# Nanobody replacements against FliT

The target was the flagella biosynthesis regulatory protein FliT from Enterobacterales.

Target sequence: MEANLGLLQHYQQLLATSTAMLVLTKSGRWDELIAYEVDYLSAVEKLTRFQDASEIAPHLQAQIRPILKQILDNEVELKALLNQRMEELRALVGQTSRQHNLNAAYGRLSGNILFPNDL

Starting nanobody, numbered sequentially: QLQLVESGGGLVQAGGSMRLSCAASGSVRTISAGWHRQAPGKQRELVAAIVLGITVYDDSVKGRFTISRDNTKNTVYLQMNSLKVEDTAVYYCARNTGLNYFGEQYWGQGTQVTVSS

Folding the sequences together gives this model.
Amino acid sequence: MEANLGLLQHYQQLLATSTAMLVLTKSGRWDELIAYEVDYLSAVEKLTRFQDASEIAPHLQAQIRPILKQILDNEVELKALLNQRMEELRALVGQTSRQHNLNAAYGRLSGNILFPNDL
Amino acid sequence: QLQLVESGGGLVQAGGSMRLSCAASGSVRTISAGWHRQAPGKQRELVAAIVLGITVYDDSVKGRFTISRDNTKNTVYLQMNSLKVEDTAVYYCARNTGLNYFGEQYWGQGTQVTVSS
């Protein structure tokens, strides 16, 4: 028996989380952004378990698709903003490689070529 | 590890059709599969994806391209119809352990699609 409020609600909450991440990024509230990223990834894992448990009915897929597209568009915009932030941090810190471990964590989000709008 | 092998591609006249295939081998579970493209001098962009069983398309290809998969062959297809010169690009298949950009993403080597007028 399904124990939660529904798959559509879960996607709506994920969209809200990704939208909040954009606002935090644009506001430069980086410490708060990290906590939201953890919540975001946890929510995606829960969606994976829902999908593994059952097929999604076609009419429900149609309702989810625009929400998912907005989530994916938010991820593209977030990537662009984080790339810009990494360039700002590089300029501020200078040319030192001592920030390598922090940049490696941040660089997975911005410096790794996993998305079409990054190199 | 996950290996992606693309096939299809080549030269086609505008208005024509082409089908790309991407076979995956390996033990890594992924939640999304899709196609990206990169035209000369441009950034790589998402074309189409199947995410948790839900299809999404870039607006520029909606109605012309169809993504599909065959789970028994662990293969994803991109059927491209009504091709335009602006569809010319290197097409890359991709799989991801998360949604589009979070998670670990795996790429094929790419296949050239050239649409002549």
């Amino acid at each position: 028996m399904e124990a939660n409020l529904g798959l559509l609600q879960h996607y709506q909450q994920l969209l809200a989380t990704s939208t909040a991440m954009l606002v935090l990024t644009k506001s430069g509230r980086w410490d708060e952004l990290i906590a939201y990223e953890v919540d975001y990834l946890s929510a995606v894992e829960k969606l994976t378990r829902f999908q593994d448990a059952s097929e999604i009915a076609p009419h429900l897929q149609a309702q989810i698709r625009p929400i998912l597209k907005q989530i994916l568009d938010n991820e593209v915009e977030l990537k662009a903003l984080l790339n810009q932030r990494m360039e700002e941090l590089r300029a501020l810190v200078g040319q030192t490689s001592r920030q390598h471990n922090l940049n490696a964590a941040y660089g997975r989000l911005s410096g790794n070529i996993l998305f079409p709008n990054d190199l | 590890q996950l290996q992606l092998v693309e096939s299809g591609g080549g030269l086609v006249q505008a208005g024509g059709s082409m089908r790309l295939s991407c076979a995956a081998s390996g033990s890594v579970r992924t939640i999304s599969a899709g196609w990206h493209r990169q035209a000369p001098g441009k950034q790589r962009e998402l074309v189409a994806a199947i995410v948790l069983g839900i299809t999404v398309y870039d607006d520029s290809v909606k109605g012309r391209f169809t993504i599909s998969r065959d789970n028994t062959k662990n293969t994803v297809y991109l059927q491209m119809n009504s091709l335009k010169v602006e569809d010319t690009a290197v097409y890359y298949c991709a799989r991801n352990t998360g949604l589009n950009y979070f998670g670990e993403q795996y790429w094929g080597q790419g296949t050239q699609v050239t649409v002549s007028s």

All structures and effects of sequence changes were inferred from computational predictions, and none was measured.

## I54->Q

Binder I54, in CDR2, lay against target I56, Q61, I64, R65 and L68. Glutamine was predicted to make a far looser binder than the start. No reliable complex emerged, probably because a polar amide suited this largely hydrophobic patch poorly.

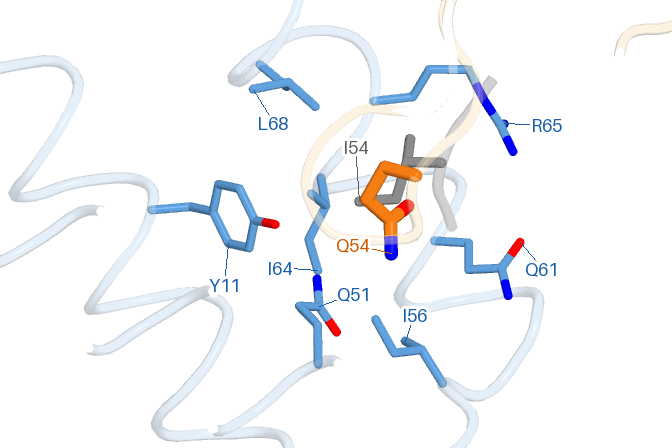
I54->Q near target I56, I64 and L68, with the old side chain gray, the new one orange and target residues blue. The close-ups each come from a single predicted structure, whose polar contacts are dashed; the text follows the consensus of the predictions, so the two can differ.

## L52->I + L99->F

Binder L52 touched target Y11, L47 and T48, while L99 in CDR3 touched target L72. This design showed essentially no change in predicted affinity. In a shifted pose, I52 retained target L47, and F99 spread across Y40, L68, I71, L72 and E75. Broader packing at one position may have offset narrower packing at the other.

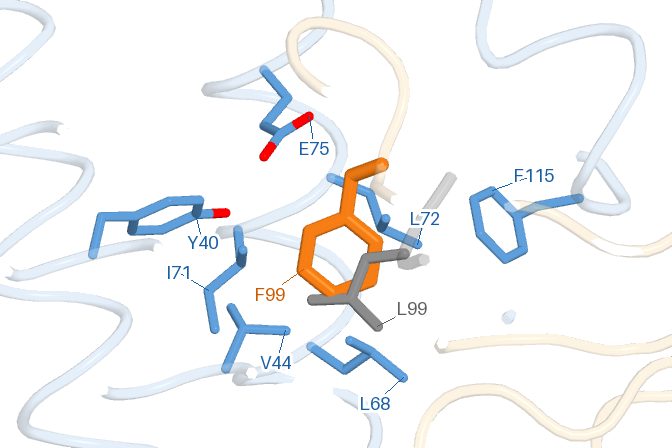
L99->F near target Y40, L68 and L72.

## N100->G + Y101->L

Both binder residues made backbone hydrogen bonds to target E75, and Y101 also covered L78, K79, L82 and L109. Against the current lead, the pair was computed to be about equivalent. The binder moved, with G100 still bonded to target E75 and L101 resting on E75 and L78, which apparently sufficed.

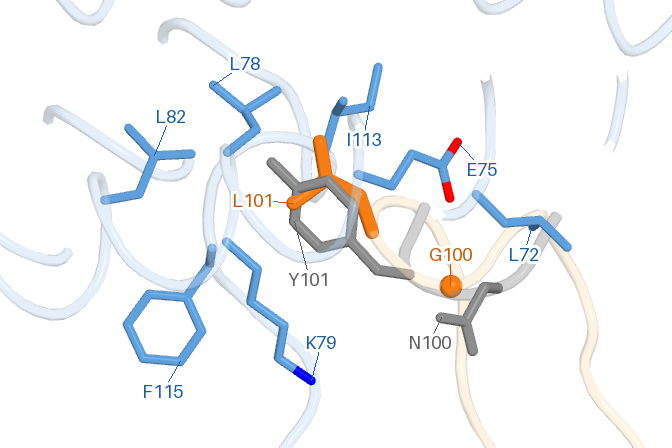
N100->G + Y101->L near target E75, L78 and K79.

## L99->Y

Binder L99 rested on target L72. Tyrosine was predicted to give a looser binder than the current lead. Its ring met target L14, Y40, V44 and L68, and binder Y101 lost its backbone bond to E75. Fitting a hydroxyl among hydrophobic residues may have forced the accompanying change of pose.

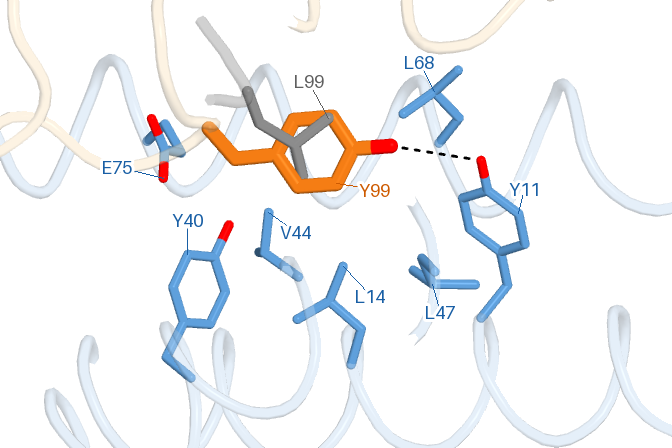
L99->Y near target L14, Y40 and V44.

## T30->V + I54->V

Binder T30, in CDR1, had no stable contact, while I54 occupied the patch around target I64. The pair gave a gain in predicted affinity and became the current lead. V30 grazed target T48, and V54 kept I64, R65 and L68. These contacts did not explain the gain, and neither replacement could be credited alone.

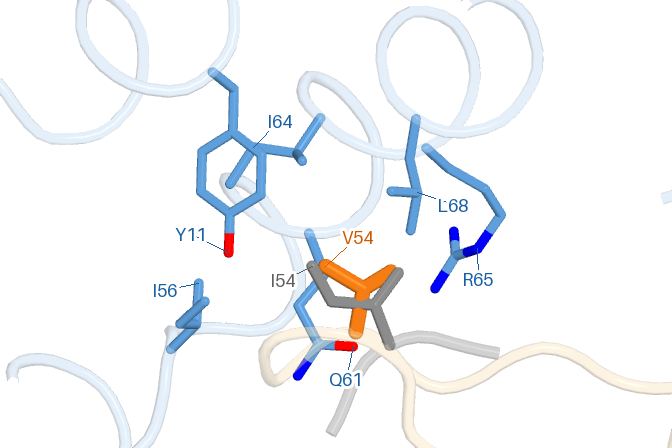
I54->V near target I64, R65 and L68.

## G53->Q

Binder G53, in CDR2, skimmed target Q51, I56 and Q61. Glutamine was modelled as worse than the current lead. It bonded to the target backbone at Q51 and touched I56, but binder L52 and T55 lost backbone bonds to target Y11 and Q61, respectively. The added side chain probably displaced the loop.

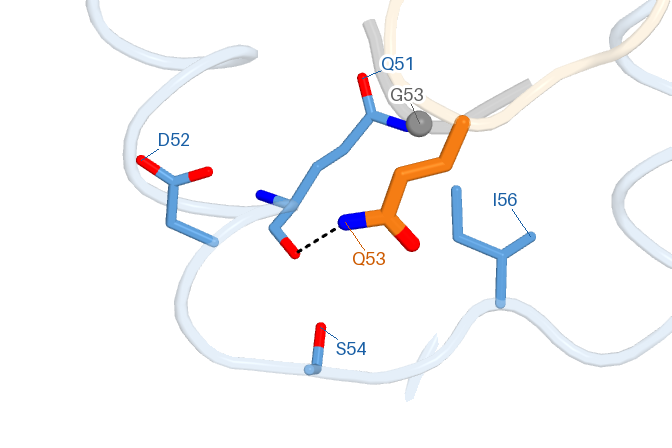
G53->Q near target Q51 and I56.

## F102->E

Binder F102, in CDR3, leaned on target E37 and L41. Glutamate was predicted to make a tighter binder and was carried forward. E102 kept only target L41, but the pose changed and binder N100 gained a hydrogen bond to the target backbone at L72. The benefit may have come from this repositioning.

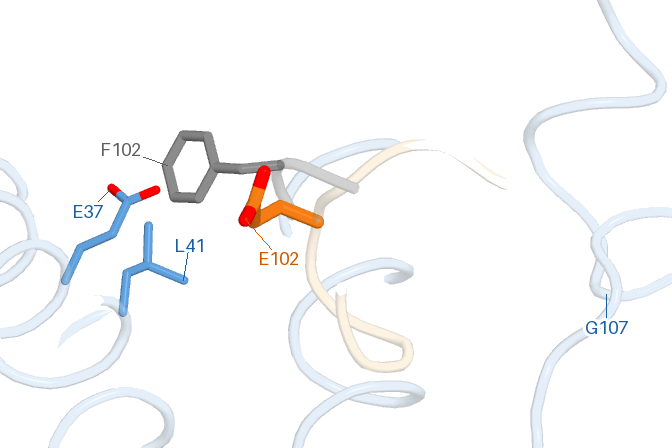
F102->E near target E37 and L41.

## G53->Y + L99->Y

Binder G53 lightly touched target Q51, I56 and Q61, and L99 contacted L72 and E75. This design suffered a large loss in predicted affinity. Y53 engaged target Q51 and I56, Y99 moved to E45, and binder N100 lost its bonds to L72 and E75. Together, the bulky rings probably pushed the loops out of register.

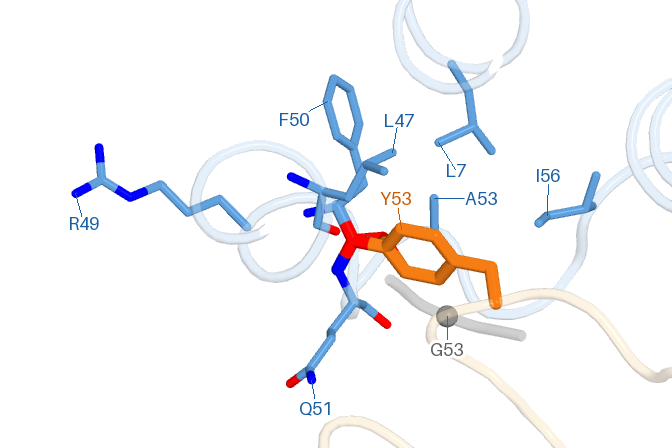
G53->Y near target Q51 and I56.

## Y57->N + Y101->M

Binder Y57 brushed target P116, while Y101 lay among M21, E75, L78 and L82 and hydrogen-bonded to E37. The prediction placed this pair about level with the current lead. N57 remained peripheral, and M101 kept target M21, E75 and L78, suggesting that a flexible hydrophobic chain could stand in for the ring.

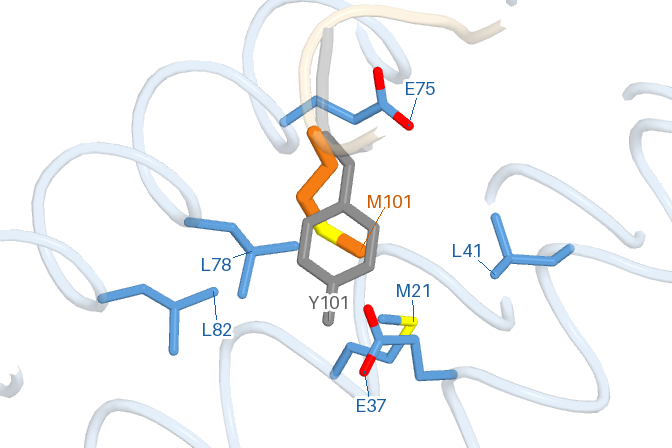
Y101->M near target M21, E75 and L78.

## V51->L

Binder V51, in CDR2, touched target L68. Leucine left predicted binding neither tighter nor looser. It also reached target L72 and F115, but binder T55 and N100 lost hydrogen bonds to R65 and L72, respectively, perhaps cancelling the extra packing.

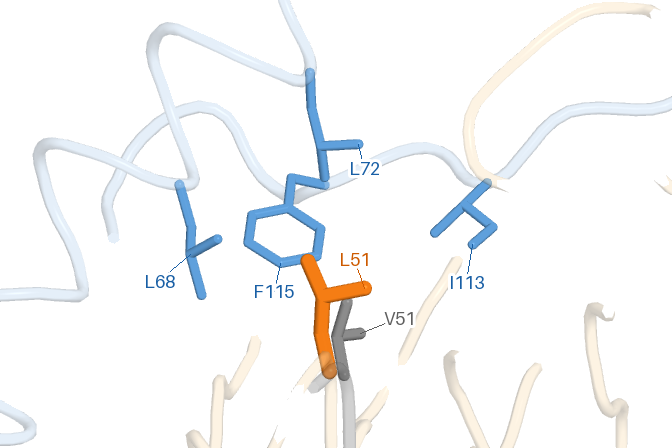
V51->L near target L68, L72 and F115.

## Y57->L + Q105->Y

Binder Y57 grazed target P116, and Q105 in CDR3 hydrogen-bonded to the target backbone at S110 and G111. The pair brought a loss in computed affinity. Neither new residue held a lasting contact. Losing the glutamine's bonds was a plausible cause, though that replacement was not tested alone.

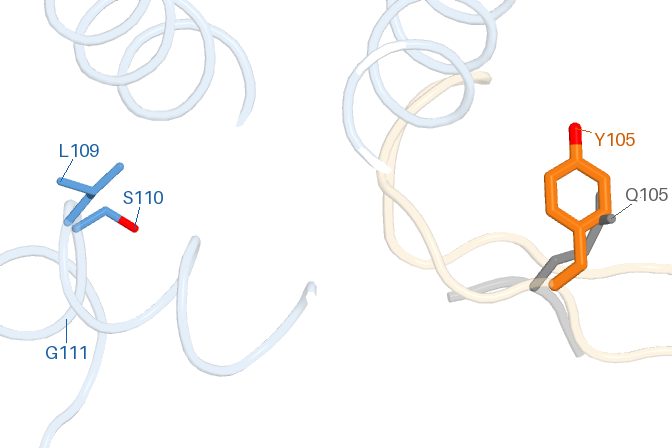
Q105->Y near target S110 and G111.

## V54->I + Y101->L

Binder V54 sat on target I64, R65 and L68, while Y101 spanned M21, E37, E75, L78 and L82. Compared with the current lead, this design was predicted to be roughly equivalent. In an altered pose, I54 added target Q61 and L101 met Y40 and L78. Both sites kept hydrophobic packing, which may explain the tolerance.

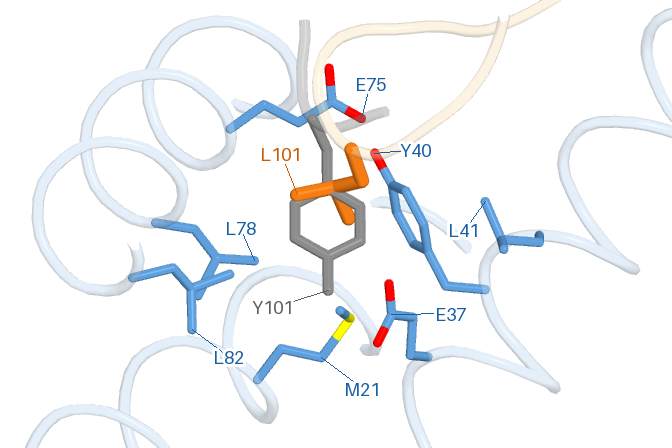
Y101->L near target Y40 and L78.

## V54->E

Binder V54 contacted target I64, R65 and L68. Glutamate was predicted to make a far looser binder than the current lead. The nanobody could not be placed reliably. Despite the nearby positive charge of target R65, burying a carboxylate beside I64 and L68 was probably too costly.

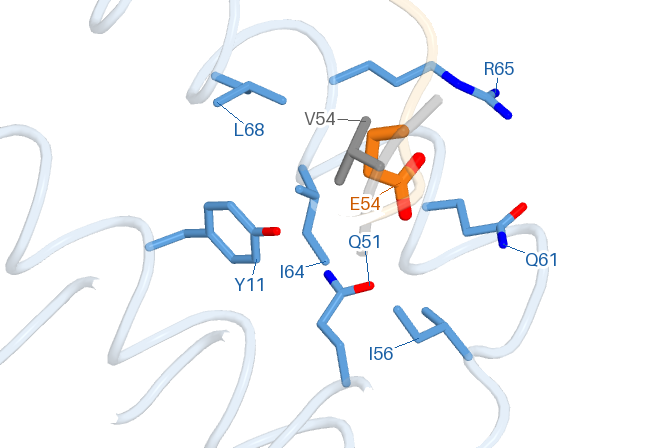
V54->E near target I64, R65 and L68.

## G53->K + Y101->N

Binder G53 sat lightly against target Q51, I56 and Q61, and Y101 filled the site around M21, L78 and L82. Predicted affinity fell steeply. The binder shifted, with K53 bonding to the target backbone at Q51 and N101 making only glancing contacts. Crowding in CDR2 and lost hydrophobic packing in CDR3 may both have contributed.

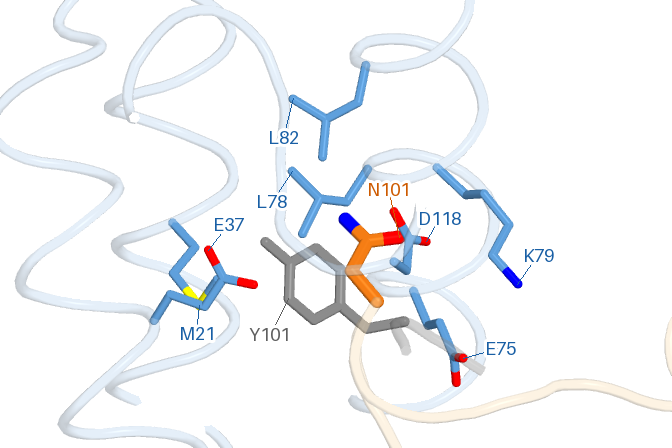
Y101->N near target E75, L78 and L82.

## V54->I + V56->L

In CDR2, binder V54 touched target I64, R65 and L68, and V56 touched F115. The pair was computed to be better than the current lead and took its place. I54 added target Q61, and L56 settled on R65. In the new pose, binder L46, N100 and Y101 gained contacts with target F115, L114 and L109, respectively. Closer engagement of the target's C-terminal stretch may have helped.

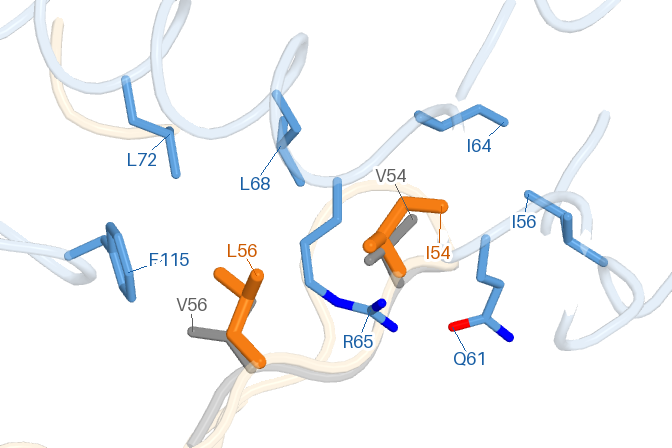
V54->I + V56->L near target Q61, R65 and F115.

## N100->G + E102->F

Binder N100 hydrogen-bonded to target L72, E75 and L114, while E102 touched L41 and now formed a salt bridge with R108. Modelled affinity was essentially unchanged. G100 only brushed target K79, whereas F102 covered E37, Y40 and L41. Aromatic packing may have compensated for the lost polar contacts.

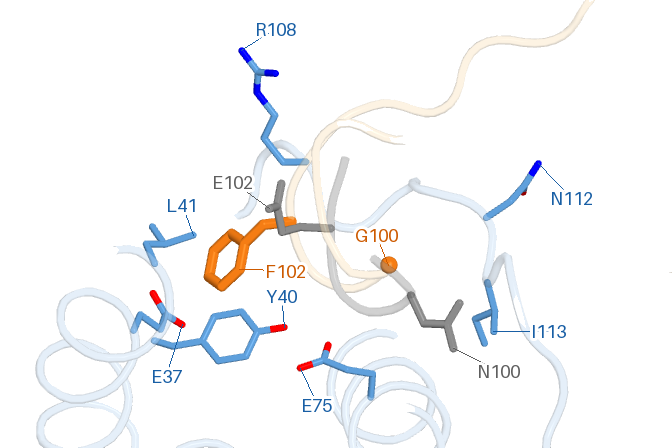
N100->G + E102->F near target Y40, L41, E75 and R108.

## N100->W + Y101->L

Binder N100 lay against target E75, V76 and I113, and Y101 occupied the site around L78 and L82. This design was predicted to roughly match the current lead. W100 took up target E75, L78, K79 and L82, while L101 turned to E37 and Y40. Tryptophan apparently assumed much of the tyrosine's role.

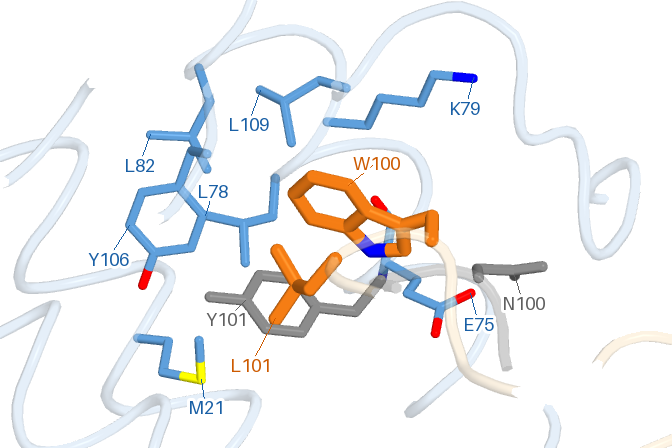
N100->W + Y101->L near target E75, L78 and L82, with the old binder overlaid on the new pose.

## What the predictions favored

The best design carried T30->V + V56->L + F102->E, with position 54 back at isoleucine. It was predicted to bind far better than the start, with a confidently modelled interface.

Final sequence: QLQLVESGGGLVQAGGSMRLSCAASGSVRVISAGWHRQAPGKQRELVAAIVLGITLYDDSVKGRFTISRDNTKNTVYLQMNSLKVEDTAVYYCARNTGLNYEGEQYWGQGTQVTVSS

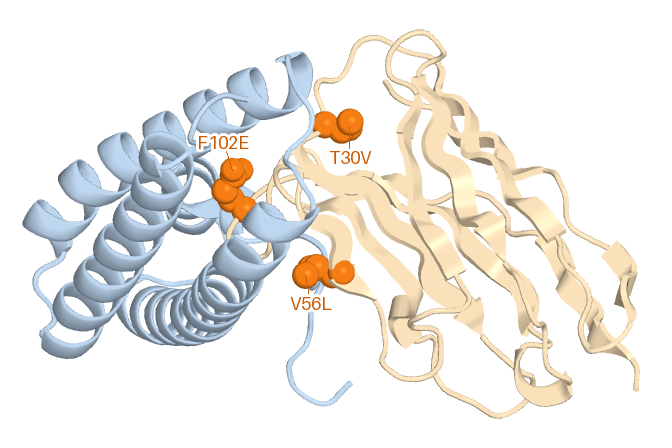
The final complex, with the target pale blue, the binder pale orange and side chains differing from the start as orange spheres.

In CDR2, the predictions favored isoleucine or valine at binder position 54, against target I64, R65 and L68. Aliphatic residues at 51, 52 and 56 surrounded it, with glycine at 53 and T55 hydrogen-bonding to target Q61 and R65.

In CDR3, they favored leucine at binder position 99, with phenylalanine tolerated, and a sizeable hydrophobic side chain against target L78. Tyrosine, methionine or leucine at 101 could supply it, as could tryptophan at 100. Glutamate at 102 helped in one setting, although its later reversal alongside N100->G made little difference.

The clearest things to avoid were glutamine or glutamate at binder position 54, a long or bulky side chain at 53, and tyrosine at 99. Asparagine at 101 and tyrosine at 105 also looked unfavorable, but each appeared only with a second replacement.